# Exploring a minibinder for NsrR, step by step

The target is NsrR, an HTH-type transcriptional regulator from Pseudomonadota: MKLSSFSDYSLRVLIYLGLQPDRLATVGEITAAFDLSRGHLMKVVHQLGKAGYLETVRGKGGGIRLGRTPEDIVLGQVIRHTEGRIELVECFSGESHCRIQPACRLRAILAEALGAMFRVLDAYTLADLLRQPESLESIIGLSAAVPLVPEGRAG

The starting design is a 70-residue minibinder: MSFEAFRAFYERLRRKLEARGLEDAADFLDFVFDEYEEEAEEEGEISDEDFEEFVDILIDTDPEFADVIQ

In silico complex, binder last:
């Protein structure tokens, strides 16, 4: 089971914008950051813009930013938007050639599993993705406290 | 194509989208045009490759563009 490339790119773009909330990001910098085609990125921007997850600003000095705070961007809702209809198996999407049509137990179990997946995803926001676990905070904090190259000393 | 022809194509397409009430598509067209406009204006033209990419982005994103571009 695998999310679409569109969902993957959409989540990456949202994370990128969330890490830099105080500025507009250009199409060029995002395509370079993720090795995305310009066309794929613009499609992502269009769809997420329609849903209000991001905004575009036209003109010189324009770009892309989040349209909501990270705390208001629920992962399950984003994935529902970007995936649209989700069916775990094609043969149980209402086709009459299922083995036991009236009470297909397998379909019911898979629907329950899909529901459980979204119950988890609905519990998390973009803000949760942007936070680091305590162990990673320790590692990153150590790296940030000891600069690898002294600034200004060589000047 | 010349920059004037490129801009005229954009303006015709935008008017068609507006006439159909397709505001989201018109906004997307503006966003895509802005990405290509500065370089095309500076050079006085858009390359065949860049124009093809411009059109492909529109059509791939929303089928309304395929209907309107024809």
């Amino acid at each position: 089971m695998k999310l679409s490339s569109f969902s993957d790119y959409s989540l990456r773009v949202l994370i990128y914008l969330g890490l830099q909330p105080d500025r507009l990001a250009t199409v060029g910098e995002i395509t370079a950051a993720f090795d995305l085609s310009r066309g794929h990125l613009m499609k992502v921007v269009h769809q997420l813009g329609k849903a209000g997850y991001l905004e575009t600003v036209r003109g010189k000095g324009g770009g892309i930013r989040l349209g909501r705070t990270p705390e208001d961007i629920v992962l399950g809702q984003v994935i529902r938007h970007t995936e649209g209809r989700i069916e775990l198996v094609e043969c149980f999407s209402g086709e009459s050639h299922c083995r036991i049509q009236p009470a297909c137990r397998l379909r019911a179990i898979l629907a329950e599993a899909l529901g459980a997946m979204f119950r988890v995803l609905d519990a998390y926001t973009l803000a949760d993705l942007l936070r680091q676990p305590e162990s990673l905070e320790s590692i990153i904090g150590l790296s940030a406290a000891v600069p690898l190259v002294p600034e200004g000393r060589a000047g | 194509m010349s920059f004037e022809a490129f801009r005229a194509f954009y303006e015709r397409l935008r008017r068609k989208l507006e006439a159909r009430g397709l505001e989201d598509a018109a906004d997307f067209l503006d966003f895509v045009f802005d990405e290509y406009e500065e370089e095309a204006e500076e050079e006085g033209e858009i390359s065949d490759e860049d124009f093809e990419e411009f059109v492909d982005i529109l059509i791939d994103t929303d089928p309304e563009f395929a209907d309107v571009i024809q």

The site on NsrR combines a largely nonpolar patch (V27, M42, V45, T56, I64) with G39, polar H46 and Q47, and positively charged R38, K43, K50 and R58. The binder meets it mainly through its second and third helices.

Every structure and binding effect here is computed, not measured. Each step mutates the best binder so far, called the incumbent.

## 1. What happens with D to E at position 24 and F to Y at position 31?

On binder helix 2, D24 rests against target K50, while F31 touches the entire nonpolar patch. The pair is predicted to be harmful. No reliable pose emerges, though tyrosine's hydroxyl may be costly to bury.

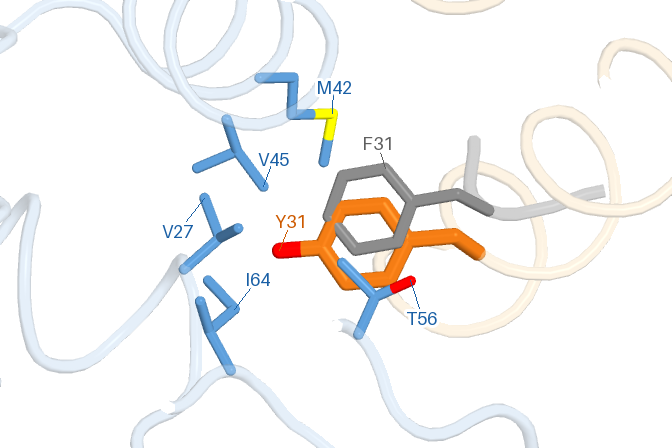
F to Y at position 31, with the old side chain gray, the new one orange, and target V27, M42, V45, T56 and I64 blue. These views use one predicted model apiece and draw its polar contacts as dashes; the discussion ignores those that don't recur across predictions.

## 2. What about F to V at position 31 and E to K at position 35?

Binder F31 and E35 both touch target V27 and M42. The variant scores below the incumbent, and its placement is uncertain. Valine may underfill the patch, and lysine may be repelled by target R38.

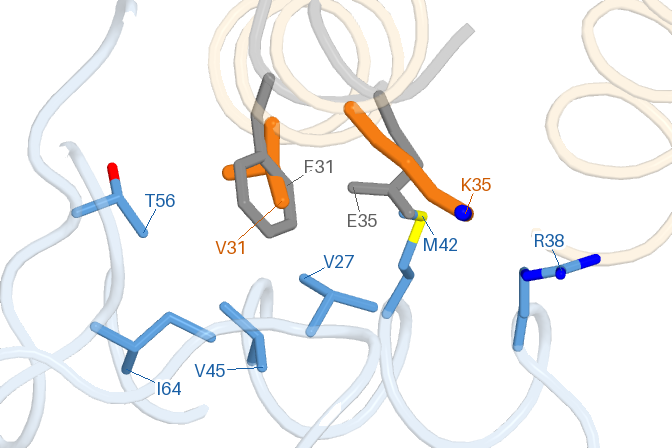
F to V at position 31 and E to K at position 35, near target V27, R38, M42, V45, T56 and I64.

## 3. How do F to Q at position 28 and D to K at position 60 fare?

F28, on binder helix 2, lies against target M42 and H46, while D60, on helix 3, grazes target K43. The mutations are expected to reduce affinity. The new contacts are unclear, but lost nonpolar packing or charge repulsion could contribute.

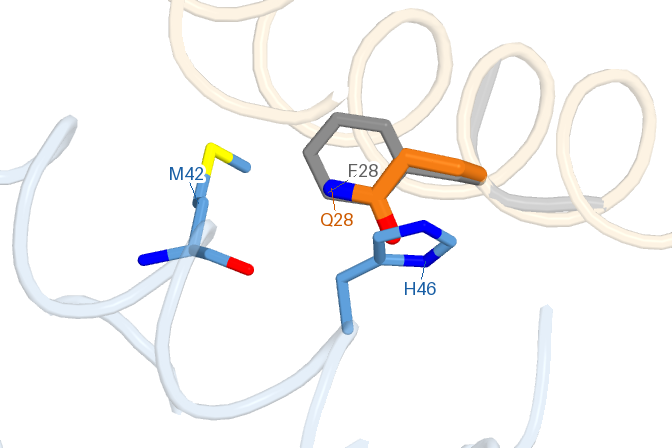
F to Q at position 28, overlaid on the earlier pose beside target M42 and H46.

## 4. What does F to L at position 31 do?

This replaces the binder's ring on the nonpolar patch. It is predicted to be harmless, scoring about level, and the incumbent stays. Leucine reaches only target M42 and V45, and helix 3 loses some packing. New salt bridges, from binder D24 to target K50 and binder E35 to target R38, may compensate.

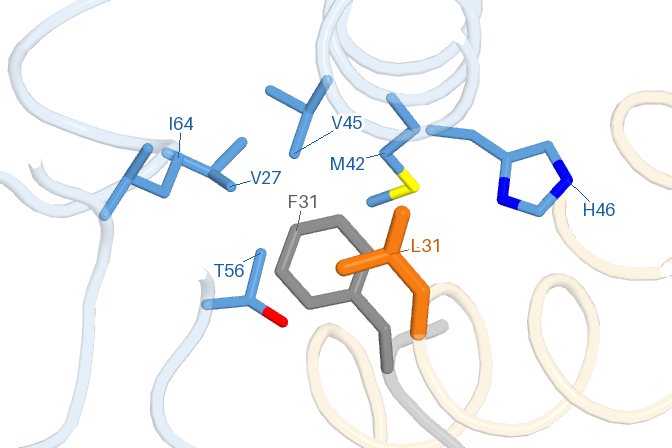
F to L at position 31, among target V27, M42, V45, H46, T56 and I64.

## 5. What follows from D to S at position 30 and Y to N at position 36?

On binder helix 2, D30 forms a salt bridge with target R58, and Y36 leans on target R38. The variant scores below the incumbent. It has no dependable pose, but losing either the charge pair or the ring could loosen the hold on these arginines.

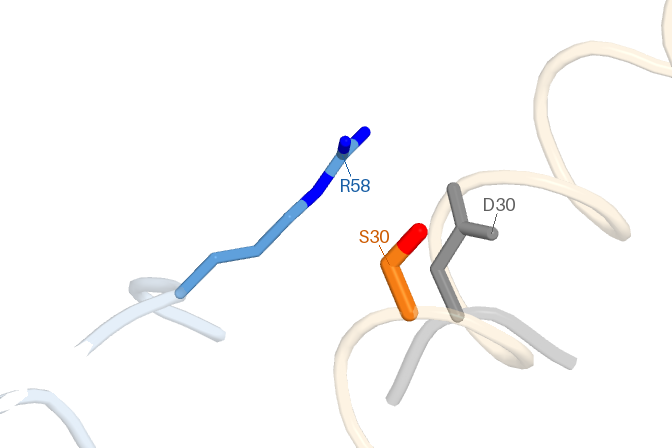
D to S at position 30, beside target R58.

## 6. How does E to M at position 35 fare?

Binder E35 sits against target V27 and M42. Replacing it is predicted to be harmful and leaves the docking uncertain. Methionine could offer similar packing, so glutamate's charge, near target R38, probably matters.

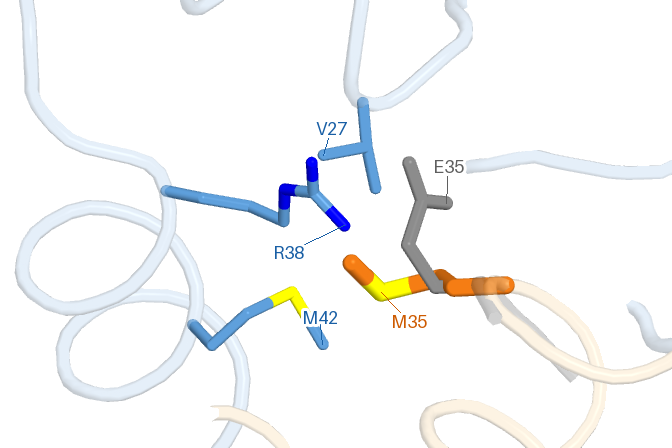
E to M at position 35, near target V27, R38 and M42.

## 7. What about F to M at position 31 and E to M at position 53?

Binder F31 covers the nonpolar patch, and E53, on helix 3, brushes target R38. The pair is expected to reduce affinity. Without a trustworthy pose, the cause could be either the lost ring or the lost charge.

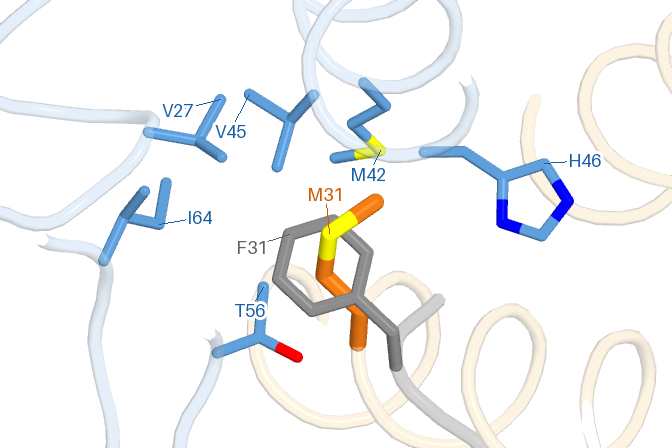
F to M at position 31, among target V27, M42, V45, H46, T56 and I64.

## 8. What happens with Y to Q at position 36 and D to S at position 62?

Binder Y36 meets target R38, while D62, in a binder loop, only skims target H46. The variant scores below the incumbent. Its geometry is unresolved, but as in step 5, the missing ring is a possible cause.

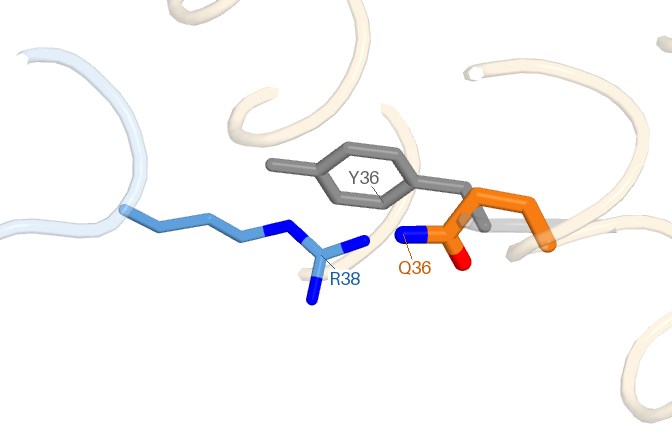
Y to Q at position 36, beside target R38.

## 9. What do E to T at position 23 and F to L at position 28 do?

On binder helix 2, E23 makes no lasting target contact, while F28 touches target M42 and H46. The pair is predicted to be helpful and joins the incumbent. Binder L28 retains only target H46, and T23 stays unengaged. These contacts do not explain the gain, and neither mutation can claim it alone.

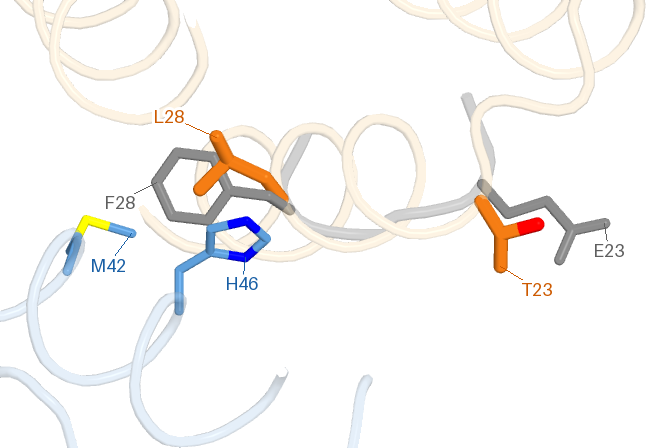
F to L at position 28 and E to T at position 23, with target M42 and H46.

## 10. How do Y to D at position 10 and E to Q at position 35 fare?

Y10, on binder helix 1, hydrogen-bonds to target R58. Binder E35 now forms a salt bridge with target R38 besides touching V27 and M42. The variant scores below the incumbent.

Both polar links disappear, though Q35 still meets target V27 and M42. The losses seem to outweigh new contacts from binder F31 to target I64 and binder D34 to the backbone of target G59.

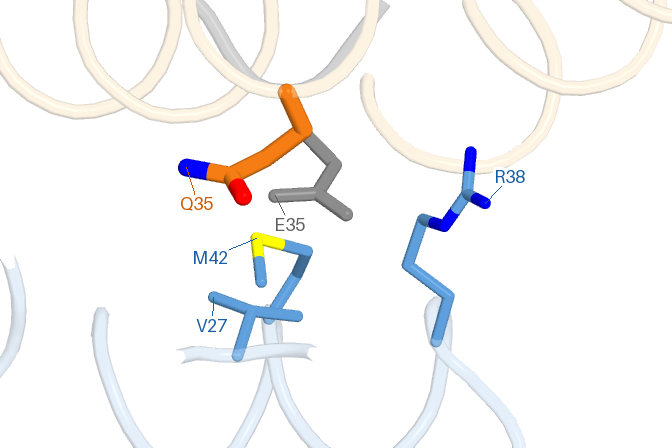
E to Q at position 35, near target V27, R38 and M42.

## 11. What about I to F at position 57 and D to W at position 60?

On binder helix 3, I57 fits against target G39 and M42, and D60 lightly touches target K43. The pair is expected to reduce affinity sharply. No convincing complex results, perhaps because the bulky rings crowd the target helix.

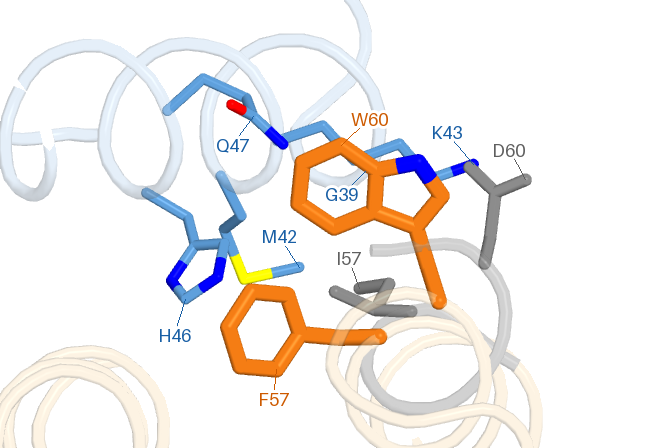
I to F at position 57 and D to W at position 60, facing target G39, M42, K43, H46 and Q47.

## 12. What follows from F to W at position 31 and E to D at position 35?

Binder F31 occupies the nonpolar patch, and E35 pairs with target R38. The variant scores far below the incumbent and cannot be placed reliably. Tryptophan may be too large, or aspartate too short.

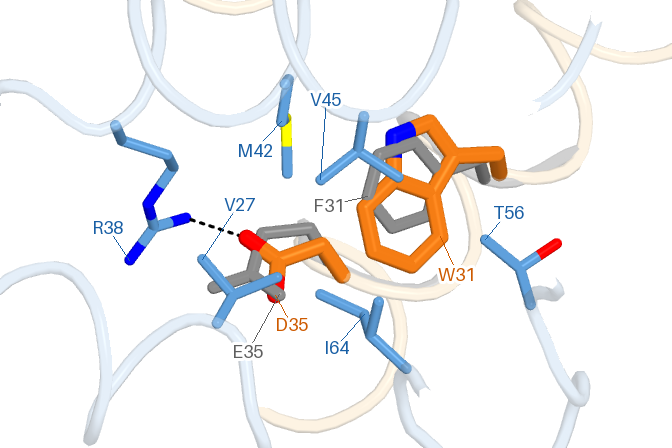
F to W at position 31 and E to D at position 35, near target V27, R38, M42, V45, T56 and I64.

## 13. What does Y to F at position 36 do?

Binder Y36 lies against target R38. Removing its hydroxyl is expected to enhance affinity, and the mutation is carried forward. F36 keeps the same contact, suggesting that the ring is what counts, in line with steps 5 and 8. The contacts do not show why dropping the hydroxyl helps.

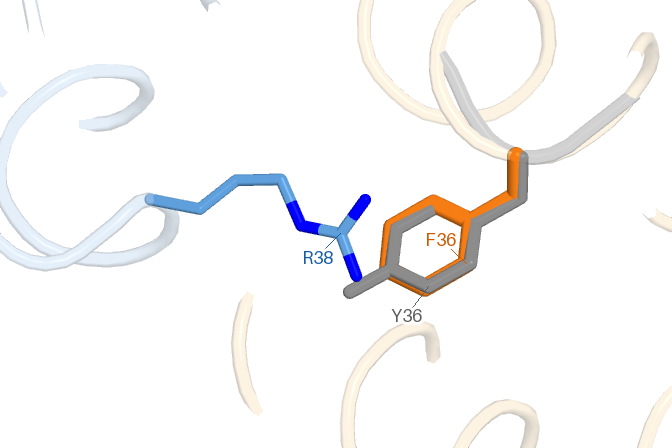
Y to F at position 36, beside target R38.

## 14. What happens with F to L at position 31 and V to A at position 32?

Binder F31 sits on the patch, and neighboring V32 touches target M42. The pair is predicted to be harmful.

L31 trades target M42 for I64, while A32 still meets M42. Binder D34 swaps its salt bridge with target R58 for a hydrogen bond to the G59 backbone, and binder D62 engages target H46. Thinner packing or the lost bridge may be responsible.

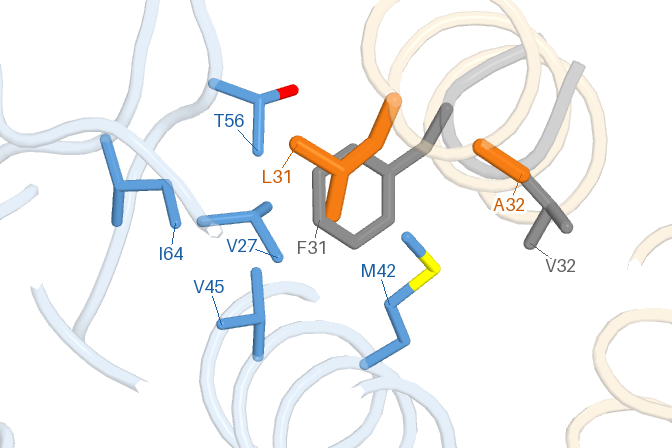
F to L at position 31 and V to A at position 32, among target V27, M42, V45, T56 and I64.

## 15. How do D to S at position 24 and F to Q at position 31 fare?

Binder D24 contacts target K50, and F31 covers the patch. The variant scores far below the incumbent, with no credible pose. A polar amide probably suits that greasy surface poorly, though losing the acid could also matter.

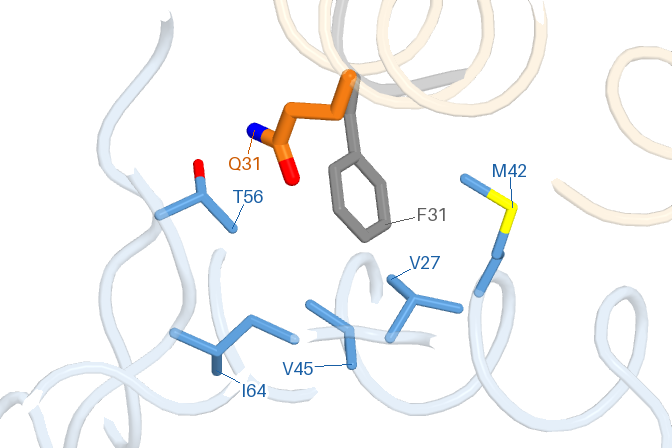
F to Q at position 31, overlaid on the earlier pose among target V27, M42, V45, T56 and I64.

## 16. What about E to R at position 38 and D to E at position 62?

Neither binder residue, E38 on helix 2 or D62 in the loop, holds a steady target contact. The variant scores above the incumbent and replaces it.

E62 lies against target H46, hydrogen-bonds to it and forms a salt bridge with target K50. The binder's new R38 finds no lasting partner. Glutamate's extra reach is a plausible explanation, although the mutations are not tested separately.

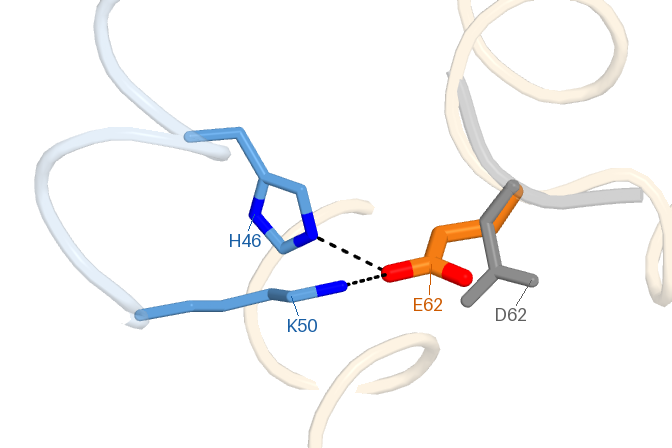
D to E at position 62, beside target H46 and K50.

## 17. What do D to A at position 27 and V to A at position 32 do?

On binder helix 2, D27 has no stable target contact, while V32 meets target M42. The pair is predicted to be very harmful.

A32 hardly reaches target M42, and binder T61 loses its backbone hydrogen bond to target Q47. New hydrogen bonds from binder D34 and R38 to the backbone of target G59 apparently cannot compensate.

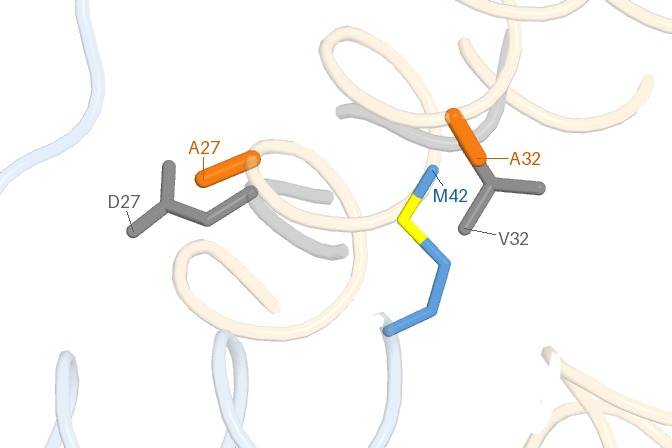
V to A at position 32 and D to A at position 27, with target M42.

## 18. What happens with D to A at position 27 and F to L at position 31?

Binder D27 lacks a steady partner, while F31 spans the patch. The variant scores far below the incumbent. L31 reaches only target M42 and V45, and binder T61 again loses its bond to target Q47.

Leucine alone is predicted to be harmless in step 4's earlier design, so suspicion falls on the alanine shared with step 17. Any role for D27 may be indirect, since its own contacts offer no explanation.

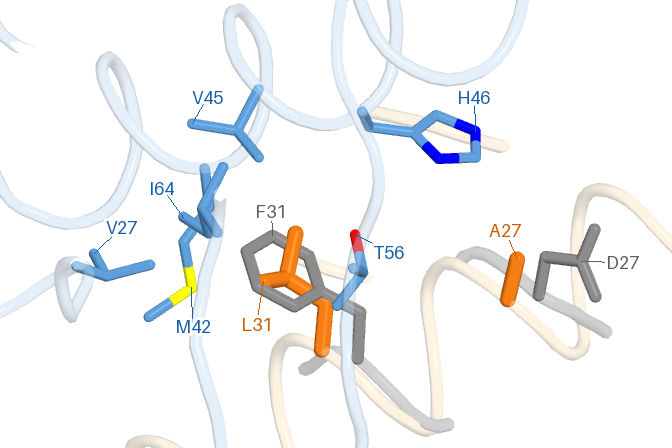
F to L at position 31 and D to A at position 27, with target V27, M42, V45, H46, T56 and I64.

## What does NsrR want from a binder?

The best design comes from step 16, also carries the mutations from steps 9 and 13, and scores far above the start: MSFEAFRAFYERLRRKLEARGLTDAADLLDFVFDEFEREAEEEGEISDEDFEEFVDILIDTEPEFADVIQ

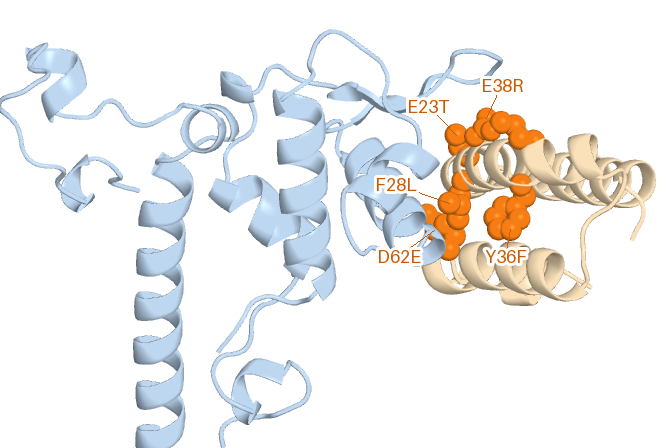
The final complex, with the target pale blue, the binder pale orange and side chains that differ from the start as orange spheres.

The predictions favor a nonpolar center, with binder F31 across the patch and V32 and I57 against target M42. Leucine can substitute at position 31, at least in the starting design. Alongside, they favor L28 against target H46 (introduced together with T23) and F36 against target R38, while binder T61 contacts target K43, H46 and Q47.

Around that center, they favor acids facing the target's positive charges: binder D30 and D34 at R58, E35 and E53 at R38, D60 at K43, and D24 and E62 at K50. Glutamate's length appears useful at position 62.

They disfavor removing the acid at position 35. Paired mutations also suggest avoiding polar, small or oversized residues at 31, alanine at 32, loss of the ring at 36, bulky rings at 57 and 60, and loss of D27, even though it makes no steady contact.